# Shaping a minibinder against a bacterial STAS domain protein

Our target is a STAS domain-containing protein from bacteria, and the sequence we use may be just one domain of it.

Target sequence: MKVITFGDIMDGGRSVFTSVATLDGARLKVAFEGEIRIDNPHKHLGRYLEELAEALADAEVEETLLDFTALRFCNSNGFYIIMDLTEAVYENTEGPVTVRRLREDDWQQETLAILIDIDEDPIRERTTFLDIDADET

Starting minibinder, 65 residues: SERERERRRRELWPKIVDVKADVNEGIYDFRKENKDKLPPEEIEAAVARMREEGERIIEQLRKQQ

Predicted complex (target, then binder):
Amino acid sequence: MKVITFGDIMDGGRSVFTSVATLDGARLKVAFEGEIRIDNPHKHLGRYLEELAEALADAEVEETLLDFTALRFCNSNGFYIIMDLTEAVYENTEGPVTVRRLREDDWQQETLAILIDIDEDPIRERTTFLDIDADET
Amino acid sequence: SERERERRRRELWPKIVDVKADVNEGIYDFRKENKDKLPPEEIEAAVARMREEGERIIEQLRKQQ
């Protein structure tokens, strides 16, 4: 099992966001947690994306879980982080992708599909949304 | 053409994302500030208005292509 963490984006000296990629055999899980309120995401994102891409290049991922159920809030920079992270996953893996999202969260229901670019055939064909109630997380 | 449609979509996409993010942040802040101050029906009506305004802006952006 390999764990890659992108969570030490600092705003005012504290971490406000965590993304953890867990690679266990042929199964990838990417989970998002906390609140994304950052001003300069590109400053930190490049290294995380490089580490993730390198790990995925060495793995033969057969199934992926993207888990947004612990993400409490997301600003525009957070949306761009999600876009870049999910793009890296789709570009560097094969097989089905399950996206877990909160049923009661408006942006996860309405916008998350836009962020992952669901209208593109390769993405749409691989992706299944799994809606979860907040008390089941 | 398909390439030109894709290029316009890529140029428009960040702008749509920004509108969605602004609406999402506004709704979150509104709910947090007013959850103990307003009846739920008033909160949901205000939230619906915020979503409608966002959709109007997005529709205008789509027409500028």

The target's site has a largely hydrophobic middle, where helices supply F79, Y80, M83, I114 and L115. To one side is an acidic loop with D117 and E120. To the other are D106, W107, E110 and T111, along with loop residues E35, R37 and F73.

The starting binder lays its first helix across this surface, from R9 to R31, while R51 reaches over from its second helix. Every structure and outcome here is a computed prediction, untested by experiment. In each round we compare a variant with the baseline, meaning the best design so far.

## The hydrophobic middle and its borders

Round 1 is V17Y, in the binder's first helix. Predicted affinity is diminished versus the baseline. The valine nestles among the target's F79, Y80, M83 and L115, and with tyrosine the binder cannot be placed reliably. A large ring with a polar tip probably asks too much of this space, so we keep valine.

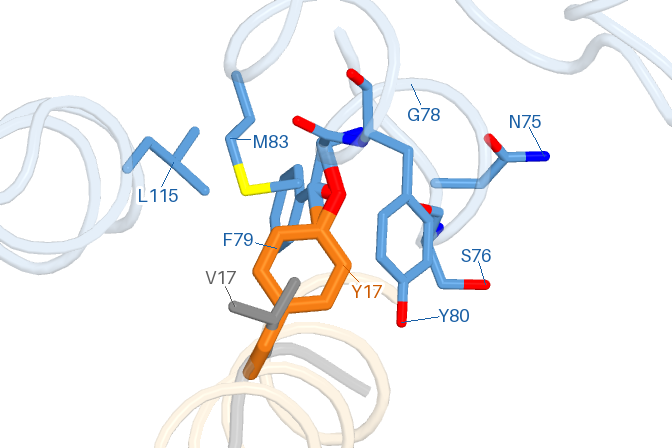
V17Y, with the old side chain gray, the new one orange, and target residues including F79, Y80, M83 and L115 blue. Throughout, dashed lines are the polar contacts of just the one model drawn; the text goes by what most predictions agree on, which may be fewer bonds.

Round 2 moves one helical turn along, to A21M. This mutant is expected to bind less avidly than the baseline. Alanine's methyl group lies against the target's S76 and F79, whereas methionine yields no trustworthy complex. The helix may run too close to the target here for a long side chain.

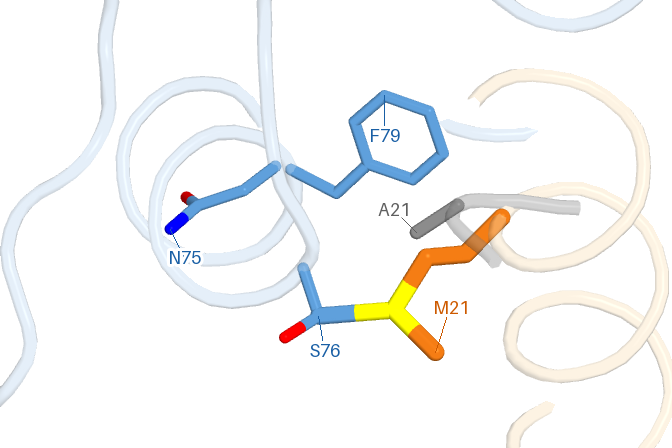
A21M beside target residues N75, S76 and F79.

Round 3 is P14W. The variant's predicted binding outperforms the baseline. Proline only grazes the target's Y80, while tryptophan rests against both Y80 and M83. Binder W13 loses contact with target L115, and binder E25 with target F73, but the trade appears worthwhile. Tryptophan can bury more nonpolar surface, and removing proline may also steady the first helix. We carry W14 forward.

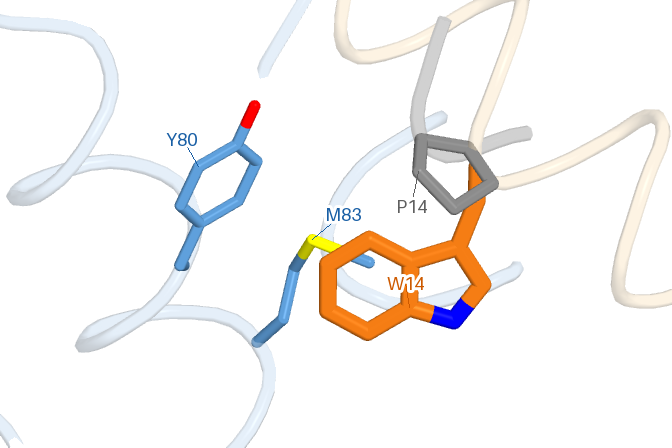
P14W with the target's Y80 and M83.

Round 4 tries A21M on this new background. Computed affinity falls below the baseline's. This time we can see a modelled arrangement: methionine keeps alanine's contacts with target S76 and F79 and also reaches Y80. Meanwhile, binder D18 loses its hydrogen bond to that same tyrosine, and binder E55 comes near the like-charged target E110. The extra contact seems to cost more than it earns, and alanine stays.

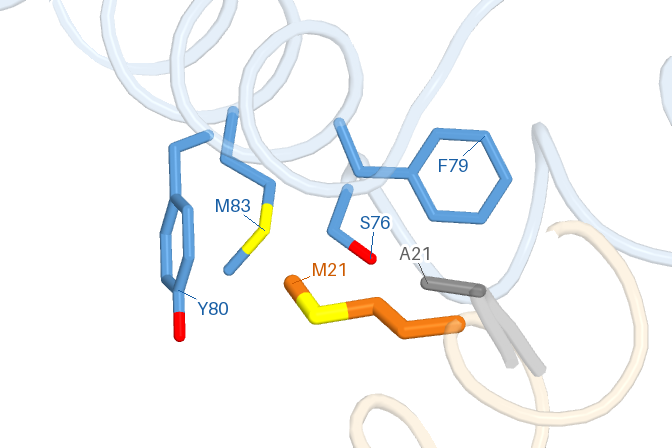
A21M among target residues S76, F79, Y80 and M83.

Round 5 is E25P. We expect this mutant to bind less avidly than the baseline. The glutamate merely brushes the target's N75 and S76, yet with proline no dependable binding geometry emerges. The likely trouble is the backbone, since proline lacks the amide hydrogen that a helix uses for hydrogen bonding.

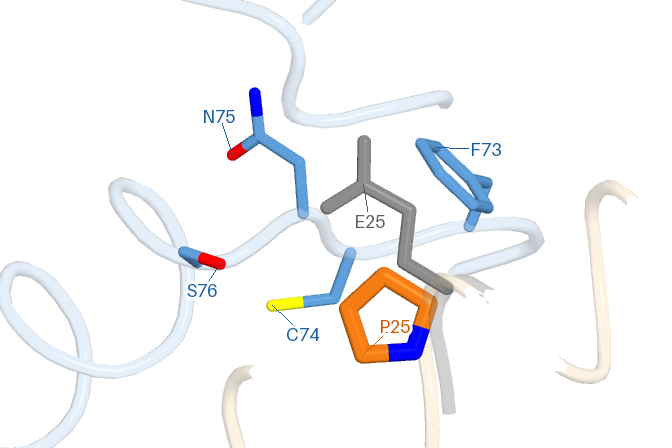
E25P near the target's F73, C74, N75 and S76.

Round 6 is W13R, where the hydrophobic middle meets the acidic loop. The variant's modelled binding parallels the baseline. Tryptophan touches target M83 and D117 and hydrogen-bonds to the backbone of I114. Arginine gives up M83, but bonds to the backbones of both I114 and L115 and forms a salt bridge with D117. Binder I16 also slips away from target I114. Gains and losses apparently cancel, so the baseline keeps W13.

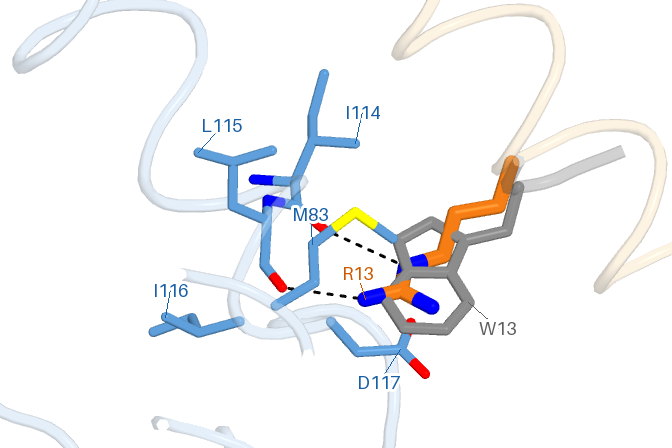
W13R with target residues M83, I114, L115 and D117.

Round 7 is V17G. Predicted affinity is greatly diminished versus the baseline. Valine sits against target Y80, M83 and L115 in this background, and without it the binder finds no convincing placement. Glycine presumably leaves a hollow and loosens the helix. Together with the tyrosine result, this suggests a space suited to a modest hydrophobic side chain.

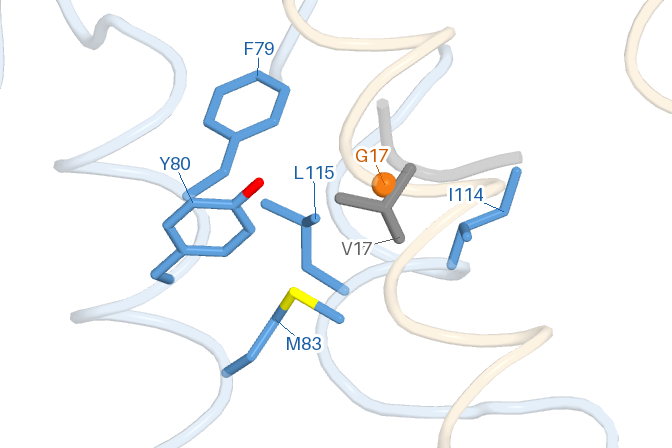
V17G facing the target's F79, Y80, M83 and L115.

## The patch around target W107 and E110

Round 8 makes two mutations in the first helix, K20Y and N24Y. The double mutant is predicted to bind more avidly than the baseline. At binder position 20, lysine touches target T111 and I114, and tyrosine retains only T111. At position 24, asparagine hydrogen-bonds to the backbone of target C74 and touches F79 and W107. Tyrosine instead spreads across D106, W107, E110 and T111, with a hydrogen bond to E110.

A ring bearing a hydroxyl plausibly suits this aromatic and acidic patch, although this round cannot divide the credit between the mutations. Both go forward, even though binder I16 loses target I114 and binder E55 approaches target E110.

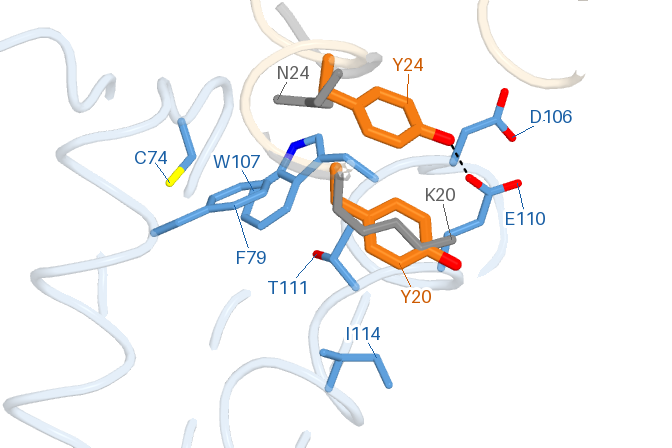
K20Y and N24Y with target residues including D106, W107, E110 and T111.

Round 9 is Y24I. The variant's computed binding underperforms the baseline by a wide margin. In place of tyrosine's broad contact and its hydrogen bond to target E110, we get no reliable complex. Isoleucine is shorter, branched and has no hydroxyl, so hydrophobicity alone seems insufficient here.

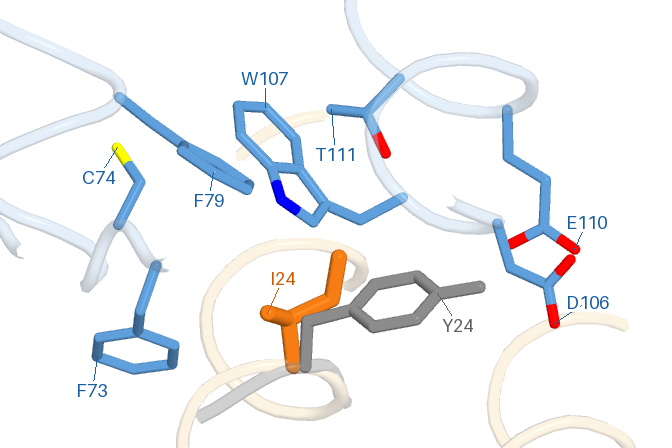
Y24I near the target's D106, W107, E110 and T111.

## Across the binding face and away from it

Round 10 pairs W14L with V17L. Predicted affinity drops relative to the baseline. At binder position 14, leucine holds on to target M83 but loses Y80. At position 17, it keeps valine's contacts with target F79, M83 and L115 and adds I114. Binder Y20 and E25 also pick up target E110 and F73, respectively. Losing the aromatic contact with Y80 could explain the result, as could crowding at position 17, but we cannot separate the two. Neither mutation is kept.

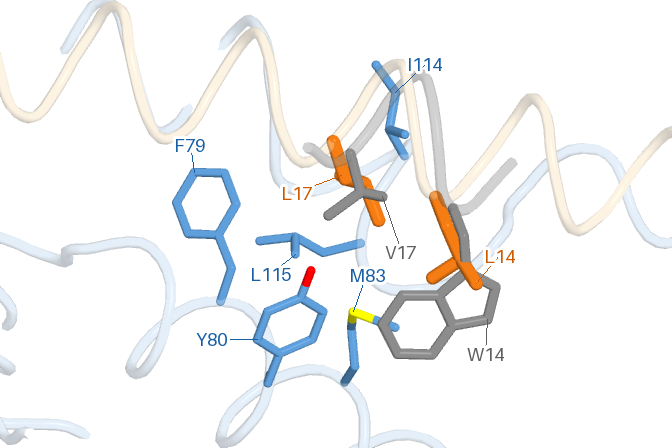
W14L and V17L against target residues F79, Y80, M83, I114 and L115.

Round 11 is R56A, in the second helix. This mutant is expected to bind much as the baseline does. Neither arginine nor alanine makes lasting contact with the target, so the interface probably has little to notice. We stay with R56.

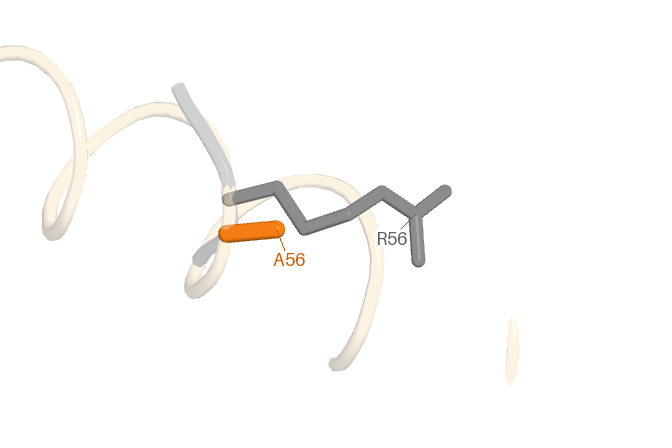
R56A, with no target residue near enough to draw.

Round 12 returns to the first helix with W13A. The variant's predicted binding falls far short of the baseline. Tryptophan's contacts with target M83 and D117 and its hydrogen bond to the I114 backbone give way to a glancing touch on I114. The effects spread: binder R9, V17 and Y24 lose target E120, M83 and T111, respectively. New contacts from binder Y20 and E25 evidently do not compensate. Position 13 seems to need a side chain with reach.

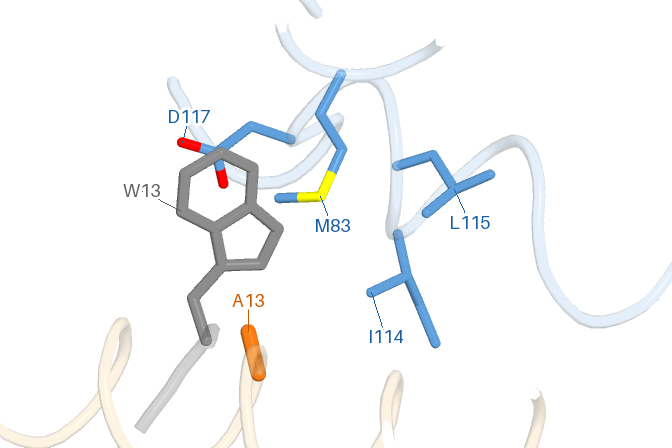
W13A beside the target's M83, I114, L115 and D117.

Round 13 is Y28E, farther along that helix. Computed affinity stays about level with the baseline. Tyrosine leans on the target's R37 and F73. Glutamate keeps the F73 contact and forms a salt bridge with R37, but also sits near the target's negative E35. Attraction and repulsion may offset each other on this mixed surface, and Y28 remains.

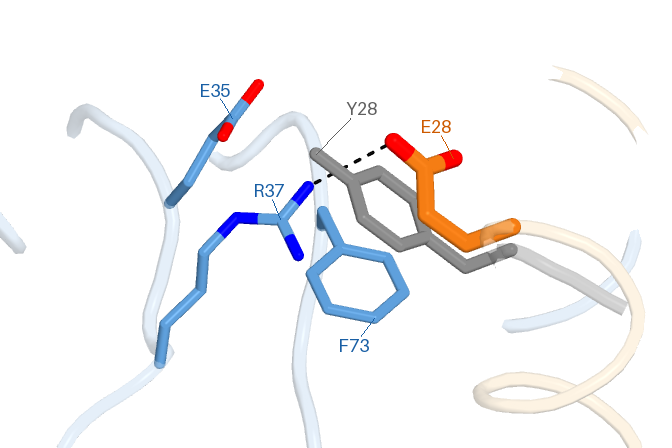
Y28E with target residues E35, R37 and F73.

## The flanks at target D117 and E110

Round 14 tries W13R with binder Y20 and Y24 now in place. The mutant is predicted to bind more avidly than the baseline. As before, arginine trades tryptophan's contact with target M83 for a salt bridge to D117 and a hydrogen bond to the L115 backbone, keeping the bond to I114.

This time it also lies against target I114, as binder I16 and V17 now do, and binder R51 gains contact with target D106. In round 6, the same mutation cost I16 its contact. A snugger fit around I114 may explain the difference, which shows why a neutral mutation can deserve another look once its surroundings change. We carry R13 forward.

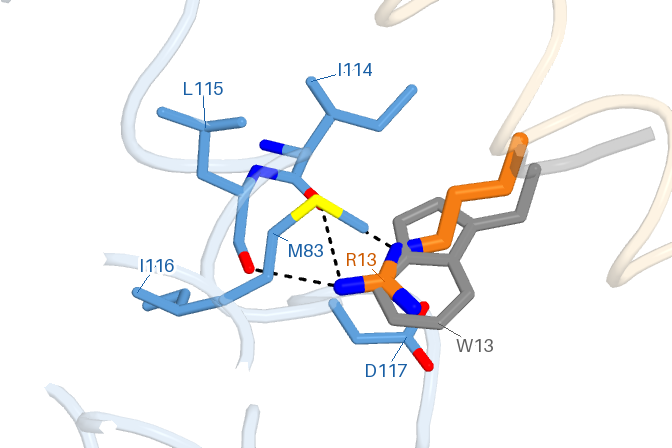
W13R alongside target M83 and the stretch from I114 to D117.

Round 15 is R13F. The variant's modelled binding greatly underperforms the baseline. Phenylalanine touches target M83 and I114, but cannot make arginine's backbone hydrogen bonds or its salt bridge. Binder R9 also loses its own salt bridge to target D117, although binder E25 gains one with target R37. Notice that tryptophan and arginine both donate a hydrogen bond to the target's backbone, while the side chains of alanine and phenylalanine cannot. That ability looks more important than bulk alone.

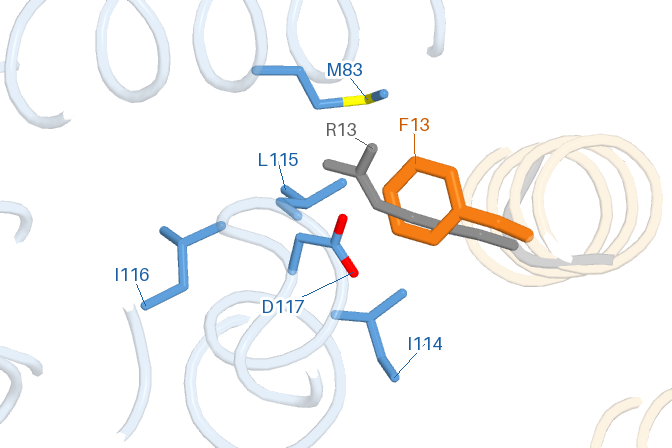
R13F near target residues M83, I114, L115 and D117.

Round 16 is Y24N, which restores the starting residue while leaving binder Y20 alone. Predicted affinity is sharply diminished versus the baseline. Asparagine recovers its hydrogen bond to the backbone of target C74 and still touches W107, but gives up D106, E110 and T111. This isolates one half of round 8: Y24 matters greatly in this background, while the separate value of Y20 remains unknown.

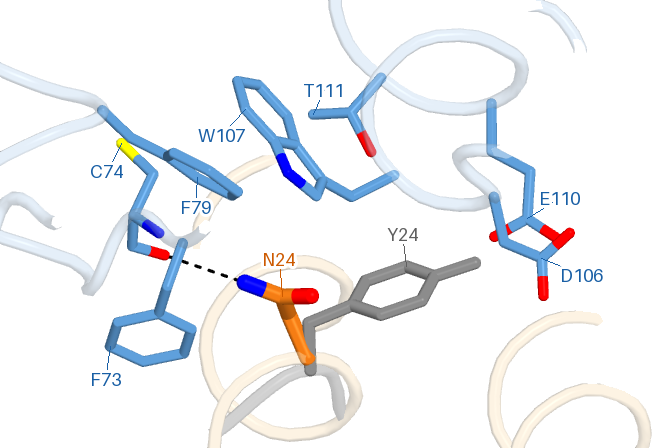
Y24N with the target's C74, D106, W107, E110 and T111.

Round 17 is R10Q, early in the first helix. This mutant is expected to bind more avidly than the baseline. The arginine has no persistent partner on the target, whereas glutamine hydrogen-bonds to D117. You might expect a positive charge to be preferable beside an acidic loop, but the shorter, neutral side chain seems better placed. Binder E6 comes near the like-charged target D117, and binder R9 loses target E120. Even so, Q10 joins the baseline.

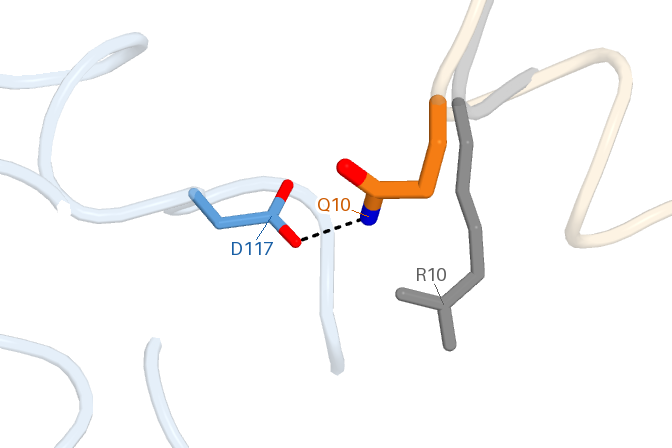
R10Q next to the target's D117.

Round 18 applies Y24N to the design carrying Q10. The variant's predicted binding lies far below the baseline. Tyrosine's contacts with target D106 and T111 and its hydrogen bond to E110 are again exchanged for a bond to the C74 backbone, with W107 retained. The gain at the other flank apparently cannot cover that loss, so Y24 stays.

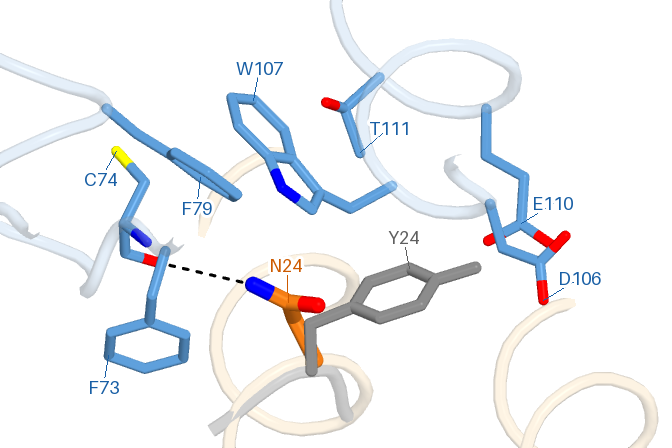
Y24N amid target residues including C74, D106, W107 and E110.

## The interface as a whole

The best design comes from round 17 and carries R10Q, W13R, P14W, K20Y and N24Y. It is predicted to bind far better than the start, and its interface is modelled with confidence.

Final sequence: SERERERRRQELRWKIVDVYADVYEGIYDFRKENKDKLPPEEIEAAVARMREEGERIIEQLRKQQ

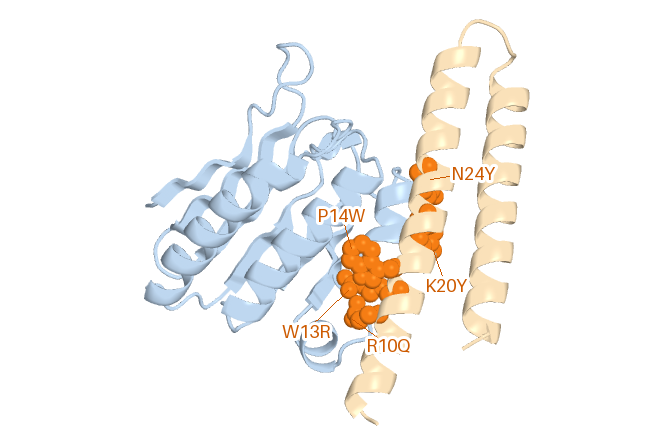
The whole final complex, with the target pale blue, the binder pale orange, and side chains that differ from the start as orange spheres.

So what does this target want from a binder? In the middle, the predictions favor closely fitted nonpolar side chains: tryptophan at binder position 14 against target Y80 and M83, valine at position 17, and a small alanine at position 21.

On the flanks, they favor well-placed hydrogen bond donors. Arginine at binder position 13 engages the target's backbone and D117, with glutamine at position 10 bonding to that same aspartate. Tyrosine at position 24 covers target W107 and bonds to E110. Binder R9, D18 and R51 add polar contacts whose value is untested, while positions 28 and 56 tolerate the mutations tried.

The predictions argue against glycine or tyrosine at binder position 17, methionine at 21, proline at 25, a side chain that cannot donate a hydrogen bond at 13, and a shorter replacement for the tyrosine at 24.